Mutating a minibinder against a C-type lysozyme inhibitor domain

The target was a C-type lysozyme inhibitor domain-containing protein from Alphaproteobacteria.

Target sequence: MLKFFYTFISLFVFNLFSFNTAFSKEKKEYYSCLPKHAAAIRSNGIQVFKMKGDEKPVNVLIKDGFLETNDMKYKLYEAGGRAFAFNEERAWVHFQDITVLDDGTLSFVMAVNSSISRYLCKKK

Starting binder sequence: MDLDADDEIIYELMSALADADNPEEELEILKQILAIMKRKGISESSPVFQRYELELDAVEEELEQ

Predicted starting complex, target first:
């Protein structure tokens, strides 16, 4: 009887630790990111911007609960297996749908008012 | 409480950009957005700055036709 109780407690504690390591403080993740899609919602319709292939990469660091660009840190918020990021000092920018794809690619949307850009990032 | 005047102007310019009717108006608004971003110390290599440079370049190409 007590042996099963300790087994359940051990499994529960292990699962809690495993869940937290998905957004772990133990790992710094450096990414080189390129915009792949960009659009703006305007009063006269949706404007789509075509990527030309010569875009400059953006360096992104995910560390200690922040998404960091070269000029600002955006606090990560995790709810329901999704991550978002923003900084109160730059409230007109949000990073949305932050996730790592099956091949290790970091994917997110940067939203600036009604303008959006989807980024794909390779681990450095 | 600490929202400065430049932040309010940026919000207004981004809204005005969404409502612009022609590329000449878009160009003027985009120039103002980028100028304020520079004044606030937003890096020209940041993704937010590059996002509006993308639009400026697209509008300038349209106007050169």
């Amino acid at each position: 009887m007590l042996k099963f109780f300790y087994t359940f407690i051990s499994l529960f504690v292990f699962n809690l630790f495993s869940f937290n390591t998905a957004f772990s403080k133990e790992k710094k993740e450096y990414y080189s990111c390129l915009p792949k899609h960009a659009a703006a919602i305007r009063s006269n319709g949706i404007q789509v911007f075509k990527m030309k292939g010569d875009e400059k990469p953006v360096n992104v660091l995910i560390k200690d609960g922040f998404l960091e660009t070269n000029d600002m840190k955006y606090k990560l918020y995790e709810a329901g297996g999704r991550a978002f990021a923003f900084n109160e000092e730059r409230a007109w920018v949000h990073f949305q749908d932050i996730t790592v794809l099956d091949d290790g690619t970091l994917s997110f949307v940067m939203a600036v008012n009604s303008s959006i850009s989807r980024y794909l990032c390779k681990k450095k | 409480m600490d929202l400065d005047a430049d932040d309010e102007i940026i919000y207004e310019l981004m809204s005005a950009l969404a409502d612009a009717d022609n590329p000449e108006e878009e160009l003027e608004i985009l120039k103002q957005i980028l100028a304020i971003m520079k004044r606030k110390g937003i890096s020209e290599s940041s993704p937010v700055f590059q996002r509006y440079e993308l639009e400026l370049d697209a509008v300038e190409e349209e106007l050169e036709q």

Every structure described here, and every gain, loss or tie in binding, was a computational estimate rather than a measurement.

1. From what the model said, p.Asp7Asn likely had no effect on binding compared with the starting binder, which served as the reference. In the binder's first helix, Asp7 only grazed target Trp92, and the neutral Asn7 made no lasting contact. The negative charge apparently contributed little there.

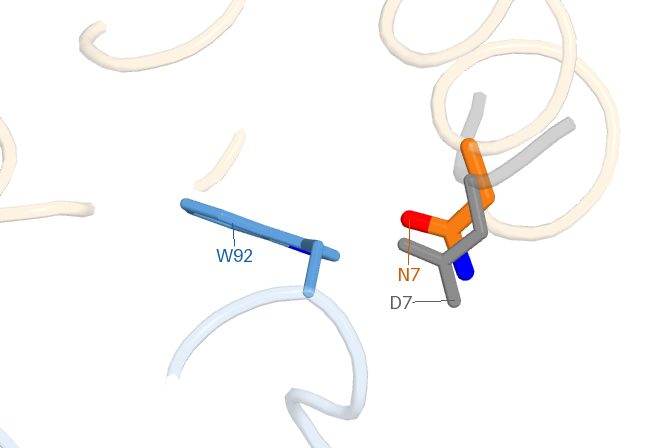
Binder p.Asp7Asn near target Trp92, with the old side chain in gray, the new one in orange and the target in blue. Here and below, any dashes link polar atoms that lie close in one sampled model; the text counts only contacts that most of the models share.

2. Here is what p.Tyr11Phe did to this binder: it left the predicted affinity unchanged. Tyr11, also in the first helix, lay against target Trp92, and Phe11 did the same. The mutation removed only the hydroxyl, which that packing did not seem to need.

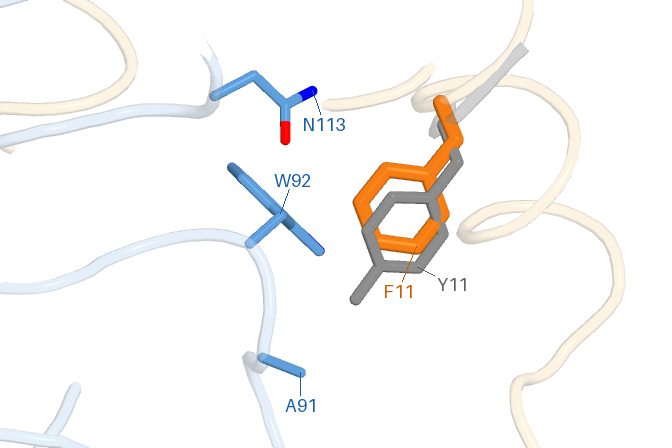
Binder p.Tyr11Phe with target Ala91, Trp92 and Asn113.

3. Setting p.Ile10Val against the reference gave a tie in predicted binding. Binder Ile10 rested on target Trp92, whereas valine, one carbon smaller, made no steady contact with the target. Several other binder side chains surrounded that tryptophan, which may have made the loss tolerable.

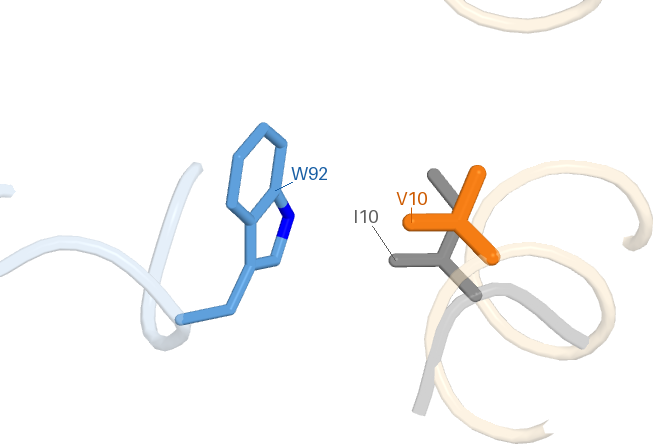
Binder p.Ile10Val beside target Trp92.

4. The modelled grip of the p.Ser43Ala design neither tightened nor loosened. In the loop before the binder's third helix, Ser43 had hydrogen-bonded to target Asn70 and leaned on Asp71; alanine merely brushed both. Meanwhile, binder Tyr11 gained a hydrogen bond to the backbone of target Trp92, and binder Ser46 settled against target Asp71, perhaps compensating.

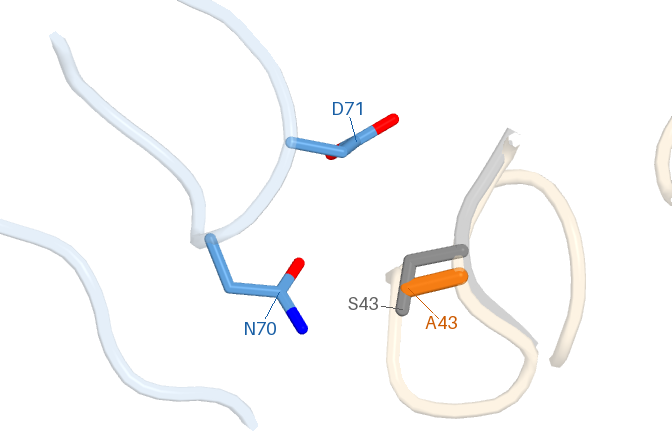
Binder p.Ser43Ala with target Asn70 and Asp71.

5. According to the model, p.Asp19Ser probably made no difference to binding. Position 19, at the end of the binder's first helix, hardly reached the target's Ser43 with either side chain. There was little interaction to lose, and the smaller, uncharged serine added none.

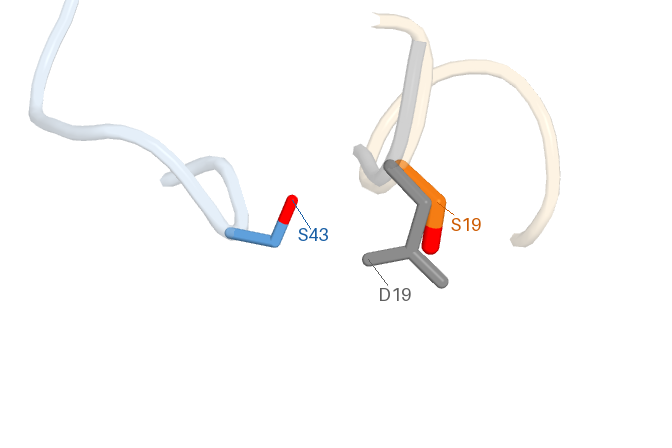
Binder p.Asp19Ser near target Ser43.

6. As for p.Glu61Gln, it kept the computed affinity where it was. Glu61, late in the binder's third helix, formed a salt bridge with target Lys52, which the neutral Gln61 scarcely touched. Exposed salt bridges often contribute little because water competes for both charges, and that may have applied here.

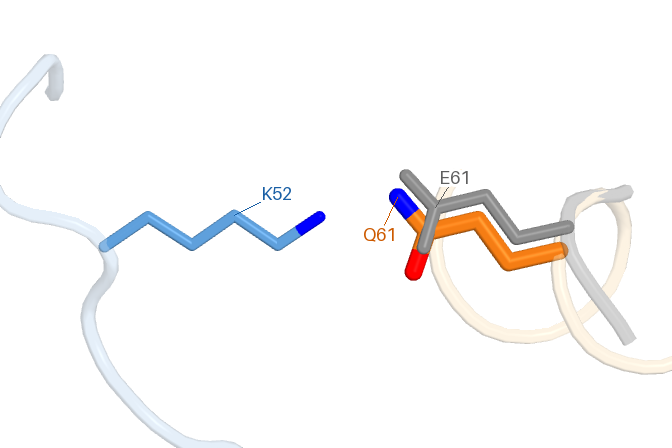
Binder p.Glu61Gln with target Lys52.

7. Between p.Asp7Thr and the reference, predicted binding was a draw. Like asparagine, threonine gave up the faint contact with target Trp92. Elsewhere, binder Ser43 gained a backbone-mediated hydrogen bond with target Asp71, while binder Met14 came off target Val112. These shifts brought no clear net change.

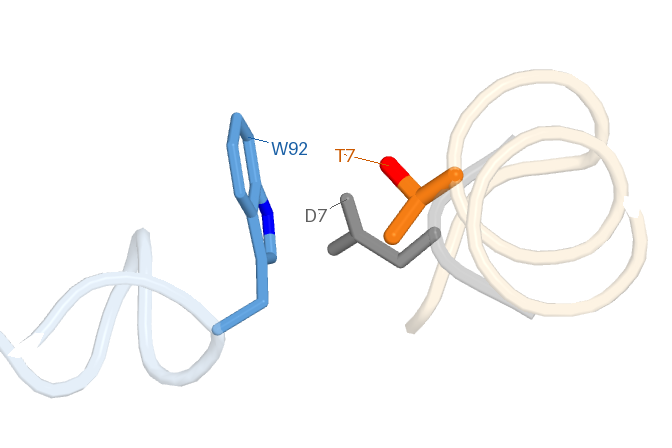
Binder p.Asp7Thr near target Trp92.

8. With p.Arg51His, the predicted hold on the target was no firmer and no weaker. From the binder's third helix, Arg51 lay along target Phe49 and Met110 and hydrogen-bonded to Ser117 and the Ala39 backbone. The shorter histidine kept the Ser117 bond and otherwise rested on target Ser115. Binder Gln50 gained a bond to the target's Lys56 backbone, while binder Ile10 and Met14 left target Trp92 and Val112, respectively. The contacts did not readily explain why so much change cost nothing.

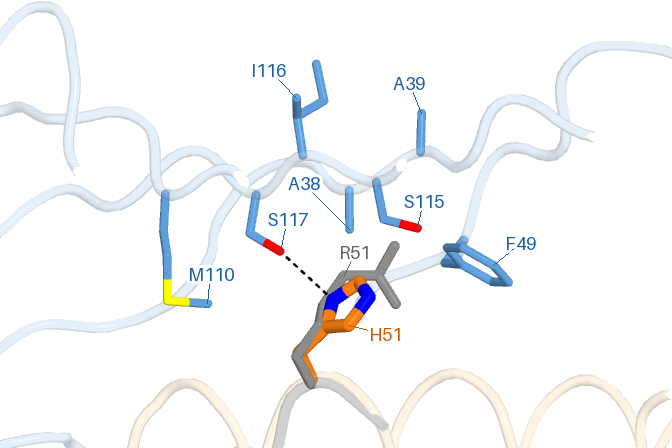
Binder p.Arg51His with target Ala38, Ala39, Phe49, Met110, Ser115, Ile116 and Ser117.

9. The model indicated that p.Leu54Ile likely enhanced binding. Leu54, in the binder's third helix, sat against target Phe49 and Met51, and isoleucine kept both while also reaching Pro35. The two side chains are equally large and hydrophobic, so branching closer to the backbone may simply have fitted this nonpolar patch better.

Other contacts moved too. Binder Pro47 picked up target Phe95, binder Asp19 hydrogen-bonded to target Ser43, and binder Ser43 made a backbone-mediated bond with target Asp71, although binder Arg51 lost its bond to target Ser117. This design became the reference.

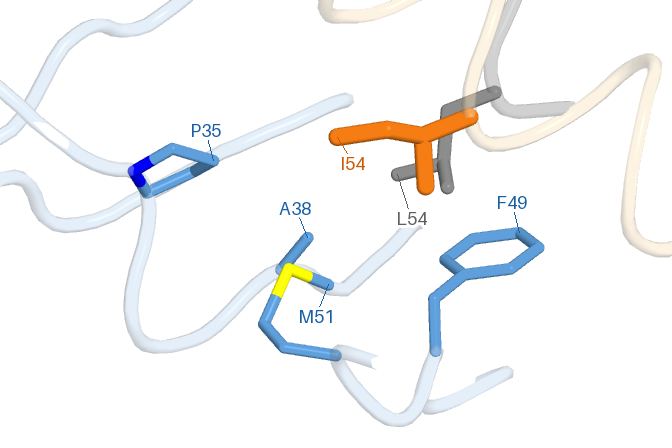
Binder p.Leu54Ile with target Pro35, Ala38, Phe49 and Met51.

10. Here is what p.Tyr11Ala did to the new reference: it left the expected affinity about the same. Binder Tyr11 now lay against target Asn113, and alanine had no lasting contact with the target. Together with the phenylalanine result, this suggested that neither the hydroxyl nor the ring was essential.

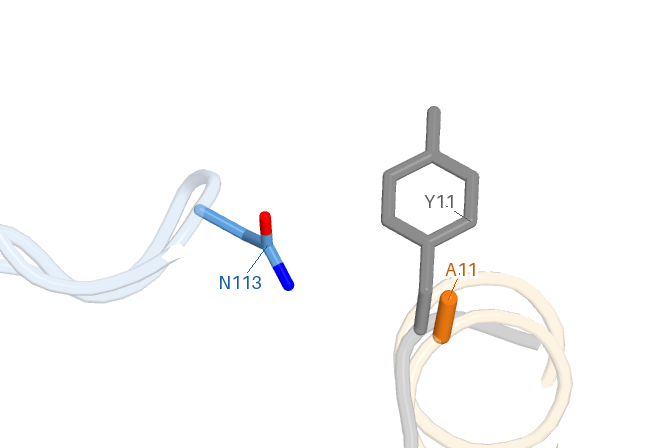
Binder p.Tyr11Ala near target Asn113.

11. In predicted binding, p.Ala18Val and the reference came out level. Near the end of the binder's first helix, Ala18 touched target Arg42 and used its backbone to hydrogen-bond with target Ser43, including a backbone-to-backbone link. Valine preserved all of this, as one might expect when the main chain does much of the work.

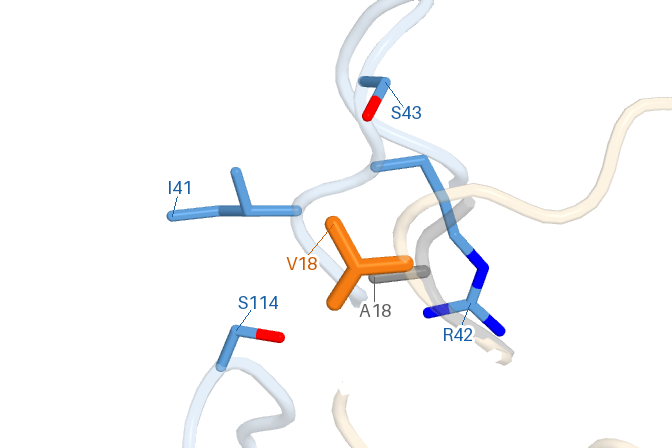
Binder p.Ala18Val with target Ile41, Arg42, Ser43 and Ser114.

12. The computed grip of the p.Gln50Asn design loosened. In the binder's third helix, Gln50 lay against target Pro35 and hydrogen-bonded to Tyr119 and the backbone of Lys56. Asparagine, with the same amide on a shorter stem, kept the Tyr119 bond but lost the others and rested on target Val58.

Binder Pro47 also left target Phe95 and Tyr119, and binder Asp7 lost a hydrogen bond to target Trp92. New polar links from binder Glu44 and Glu53 to target Lys56 evidently did not make up the difference. Glutamine's reach seemed to matter, and it stayed.

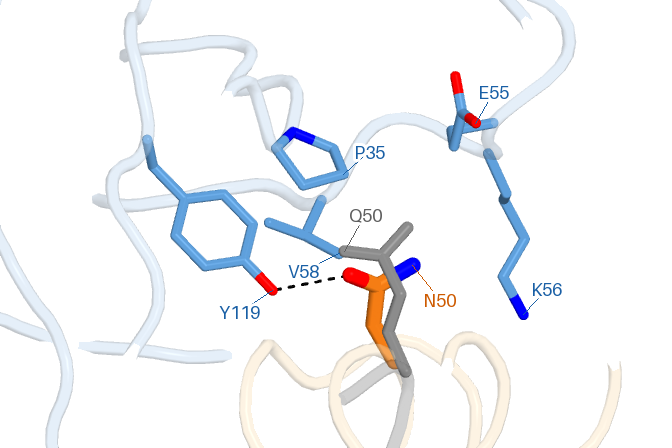
Binder p.Gln50Asn with target Pro35, Glu55, Lys56, Val58 and Tyr119.

13. By the model's account, p.Ser45Gly likely left binding unaffected. Ser45, in the loop before the binder's third helix, hydrogen-bonded to target Asn70, while glycine only skimmed target Asn70 and Val58. As with binder Ser43, a bond to this asparagine appeared dispensable.

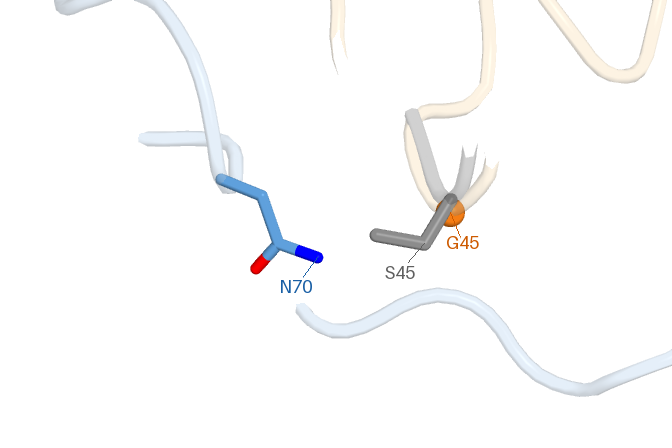
Binder p.Ser45Gly near target Asn70.

14. What p.Glu55Gln did to this binder was raise its predicted affinity. Glu55, in the third helix, lay on target Phe49, formed a salt bridge with Arg42 and hydrogen-bonded to Ser115. Glutamine stayed on Phe49 but exchanged those polar partners for target Gln47. Binder Ala20 gained a backbone-mediated hydrogen bond with target Arg42, while binder Leu17 stopped packing against that arginine and binder Arg51 lost target Phe49 and the Ala39 backbone.

Why would giving up a salt bridge help? A neutral amide costs less to remove from water than a carboxylate, and can donate hydrogen bonds as well as accept them, which may have suited a position beside an aromatic ring. This design, carrying Ile54 and Gln55, became the reference.

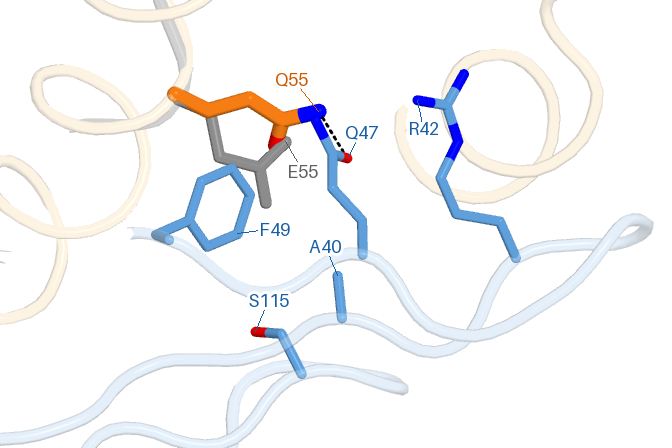
Binder p.Glu55Gln with target Ala40, Arg42, Gln47, Phe49 and Ser115.

15. Comparing p.Ser46Asp with the reference, the predicted advantage went to the reference. Ser46, just before the binder's third helix, made only glancing contact with target Val58 and Asp71. Aspartate gained a hydrogen bond to target Thr69 but brought its negative charge close to Asp71, and repulsion plausibly outweighed the new bond. Binder Ser43 also shifted its packing from target Asp71 to Asn70, bonding to the latter, and binder Pro47 lost target Phe95. Serine was retained.

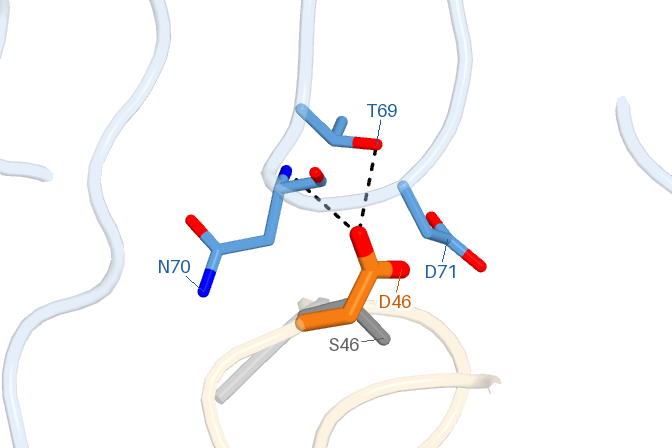
Binder p.Ser46Asp with target Thr69, Asn70 and Asp71.

16. The predicted grip of the p.Met14Gln design held steady. From the binder's first helix, Met14 touched target Trp92, Val112 and Asn113, and the more polar glutamine kept only Asn113. Binder Arg51 moved against target Val112, possibly replacing some of the lost packing.

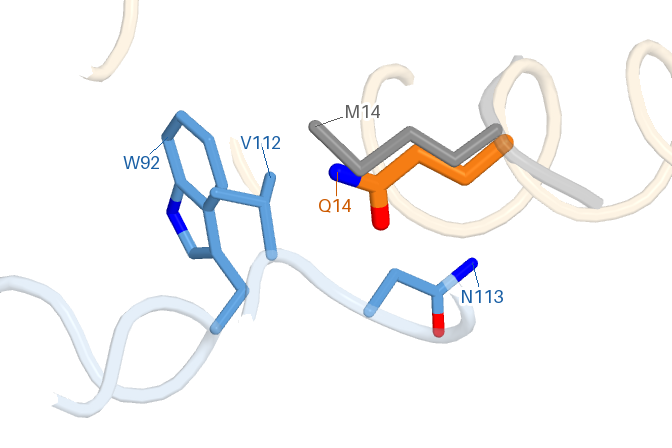
Binder p.Met14Gln with target Trp92, Val112 and Asn113.

17. From what the model said, p.Asp7Asn, now made on the reference carrying Ile54 and Gln55, likely had no effect on binding. This time binder Asp7 had a hydrogen bond to target Trp92, and asparagine made no steady contact. Even that better-defined interaction seemed to add little.

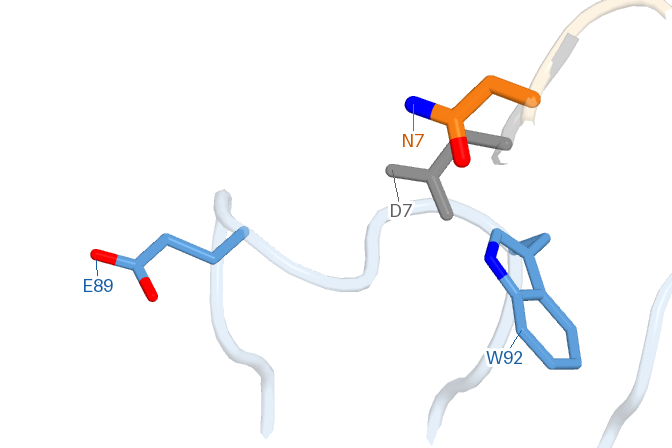
Binder p.Asp7Asn with target Glu89 and Trp92.

18. As for p.Ile10Val on this same reference, it kept the expected affinity unchanged. Once again, binder Ile10 rested on target Trp92 and valine fell short of it. The contact thus appeared expendable in both backgrounds, and the reference stood.

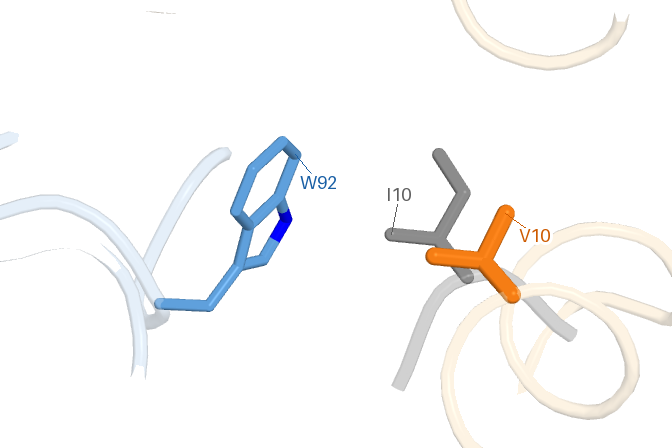
Binder p.Ile10Val beside target Trp92.

The best design overall came from design 14 and carried p.Leu54Ile and p.Glu55Gln. It was predicted to bind far better than the starting binder, and its interface was modelled with confidence.

Final binder sequence: MDLDADDEIIYELMSALADADNPEEELEILKQILAIMKRKGISESSPVFQRYEIQLDAVEEELEQ

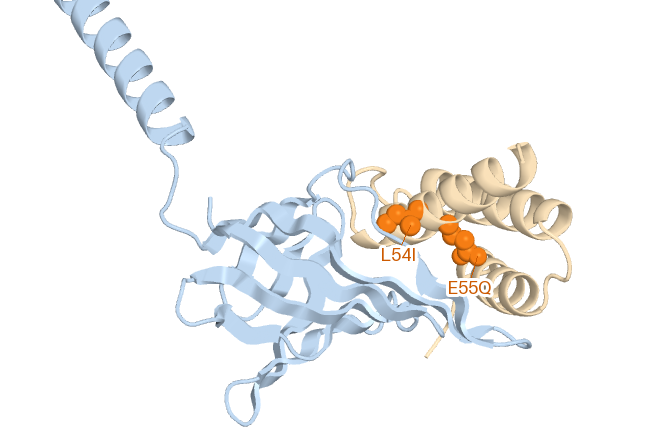
The final complex, with the target in pale blue, the binder in pale orange and the side chains that differ from the start as orange spheres.

So what did this target want? The predictions pointed mainly to the binder's third helix. They favored isoleucine over leucine at position 54, against target Phe49 and Met51, and neutral glutamine over glutamate at 55, resting on target Phe49 and bonding to Gln47. At 50 they favored an amide long enough to reach target Pro35, Tyr119 and the Lys56 backbone. Binder Pro47 sat among target Val58, Thr69, Phe95, Met110 and Tyr119. Its Phe95 contact appeared with Ile54 and vanished in both designs predicted to be weaker, though the proline itself was never mutated.

Around this core, binder Met37, Ile42 and Val48 provided hydrophobic cover for target Trp92, binder Tyr52 lay on target Val112, and binder Glu26 paired with target Arg42; none was tested. The end of the first helix used backbone hydrogen bonds to hold target Arg42 and Ser43. Binder positions 7, 10, 11, 14, 18, 19, 43, 45, 51 and 61 tolerated the mutations tried, one at a time. The predictions argued against shortening Gln50, keeping the negative charge at 55, or placing an aspartate at binder position 46 beside target Asp71.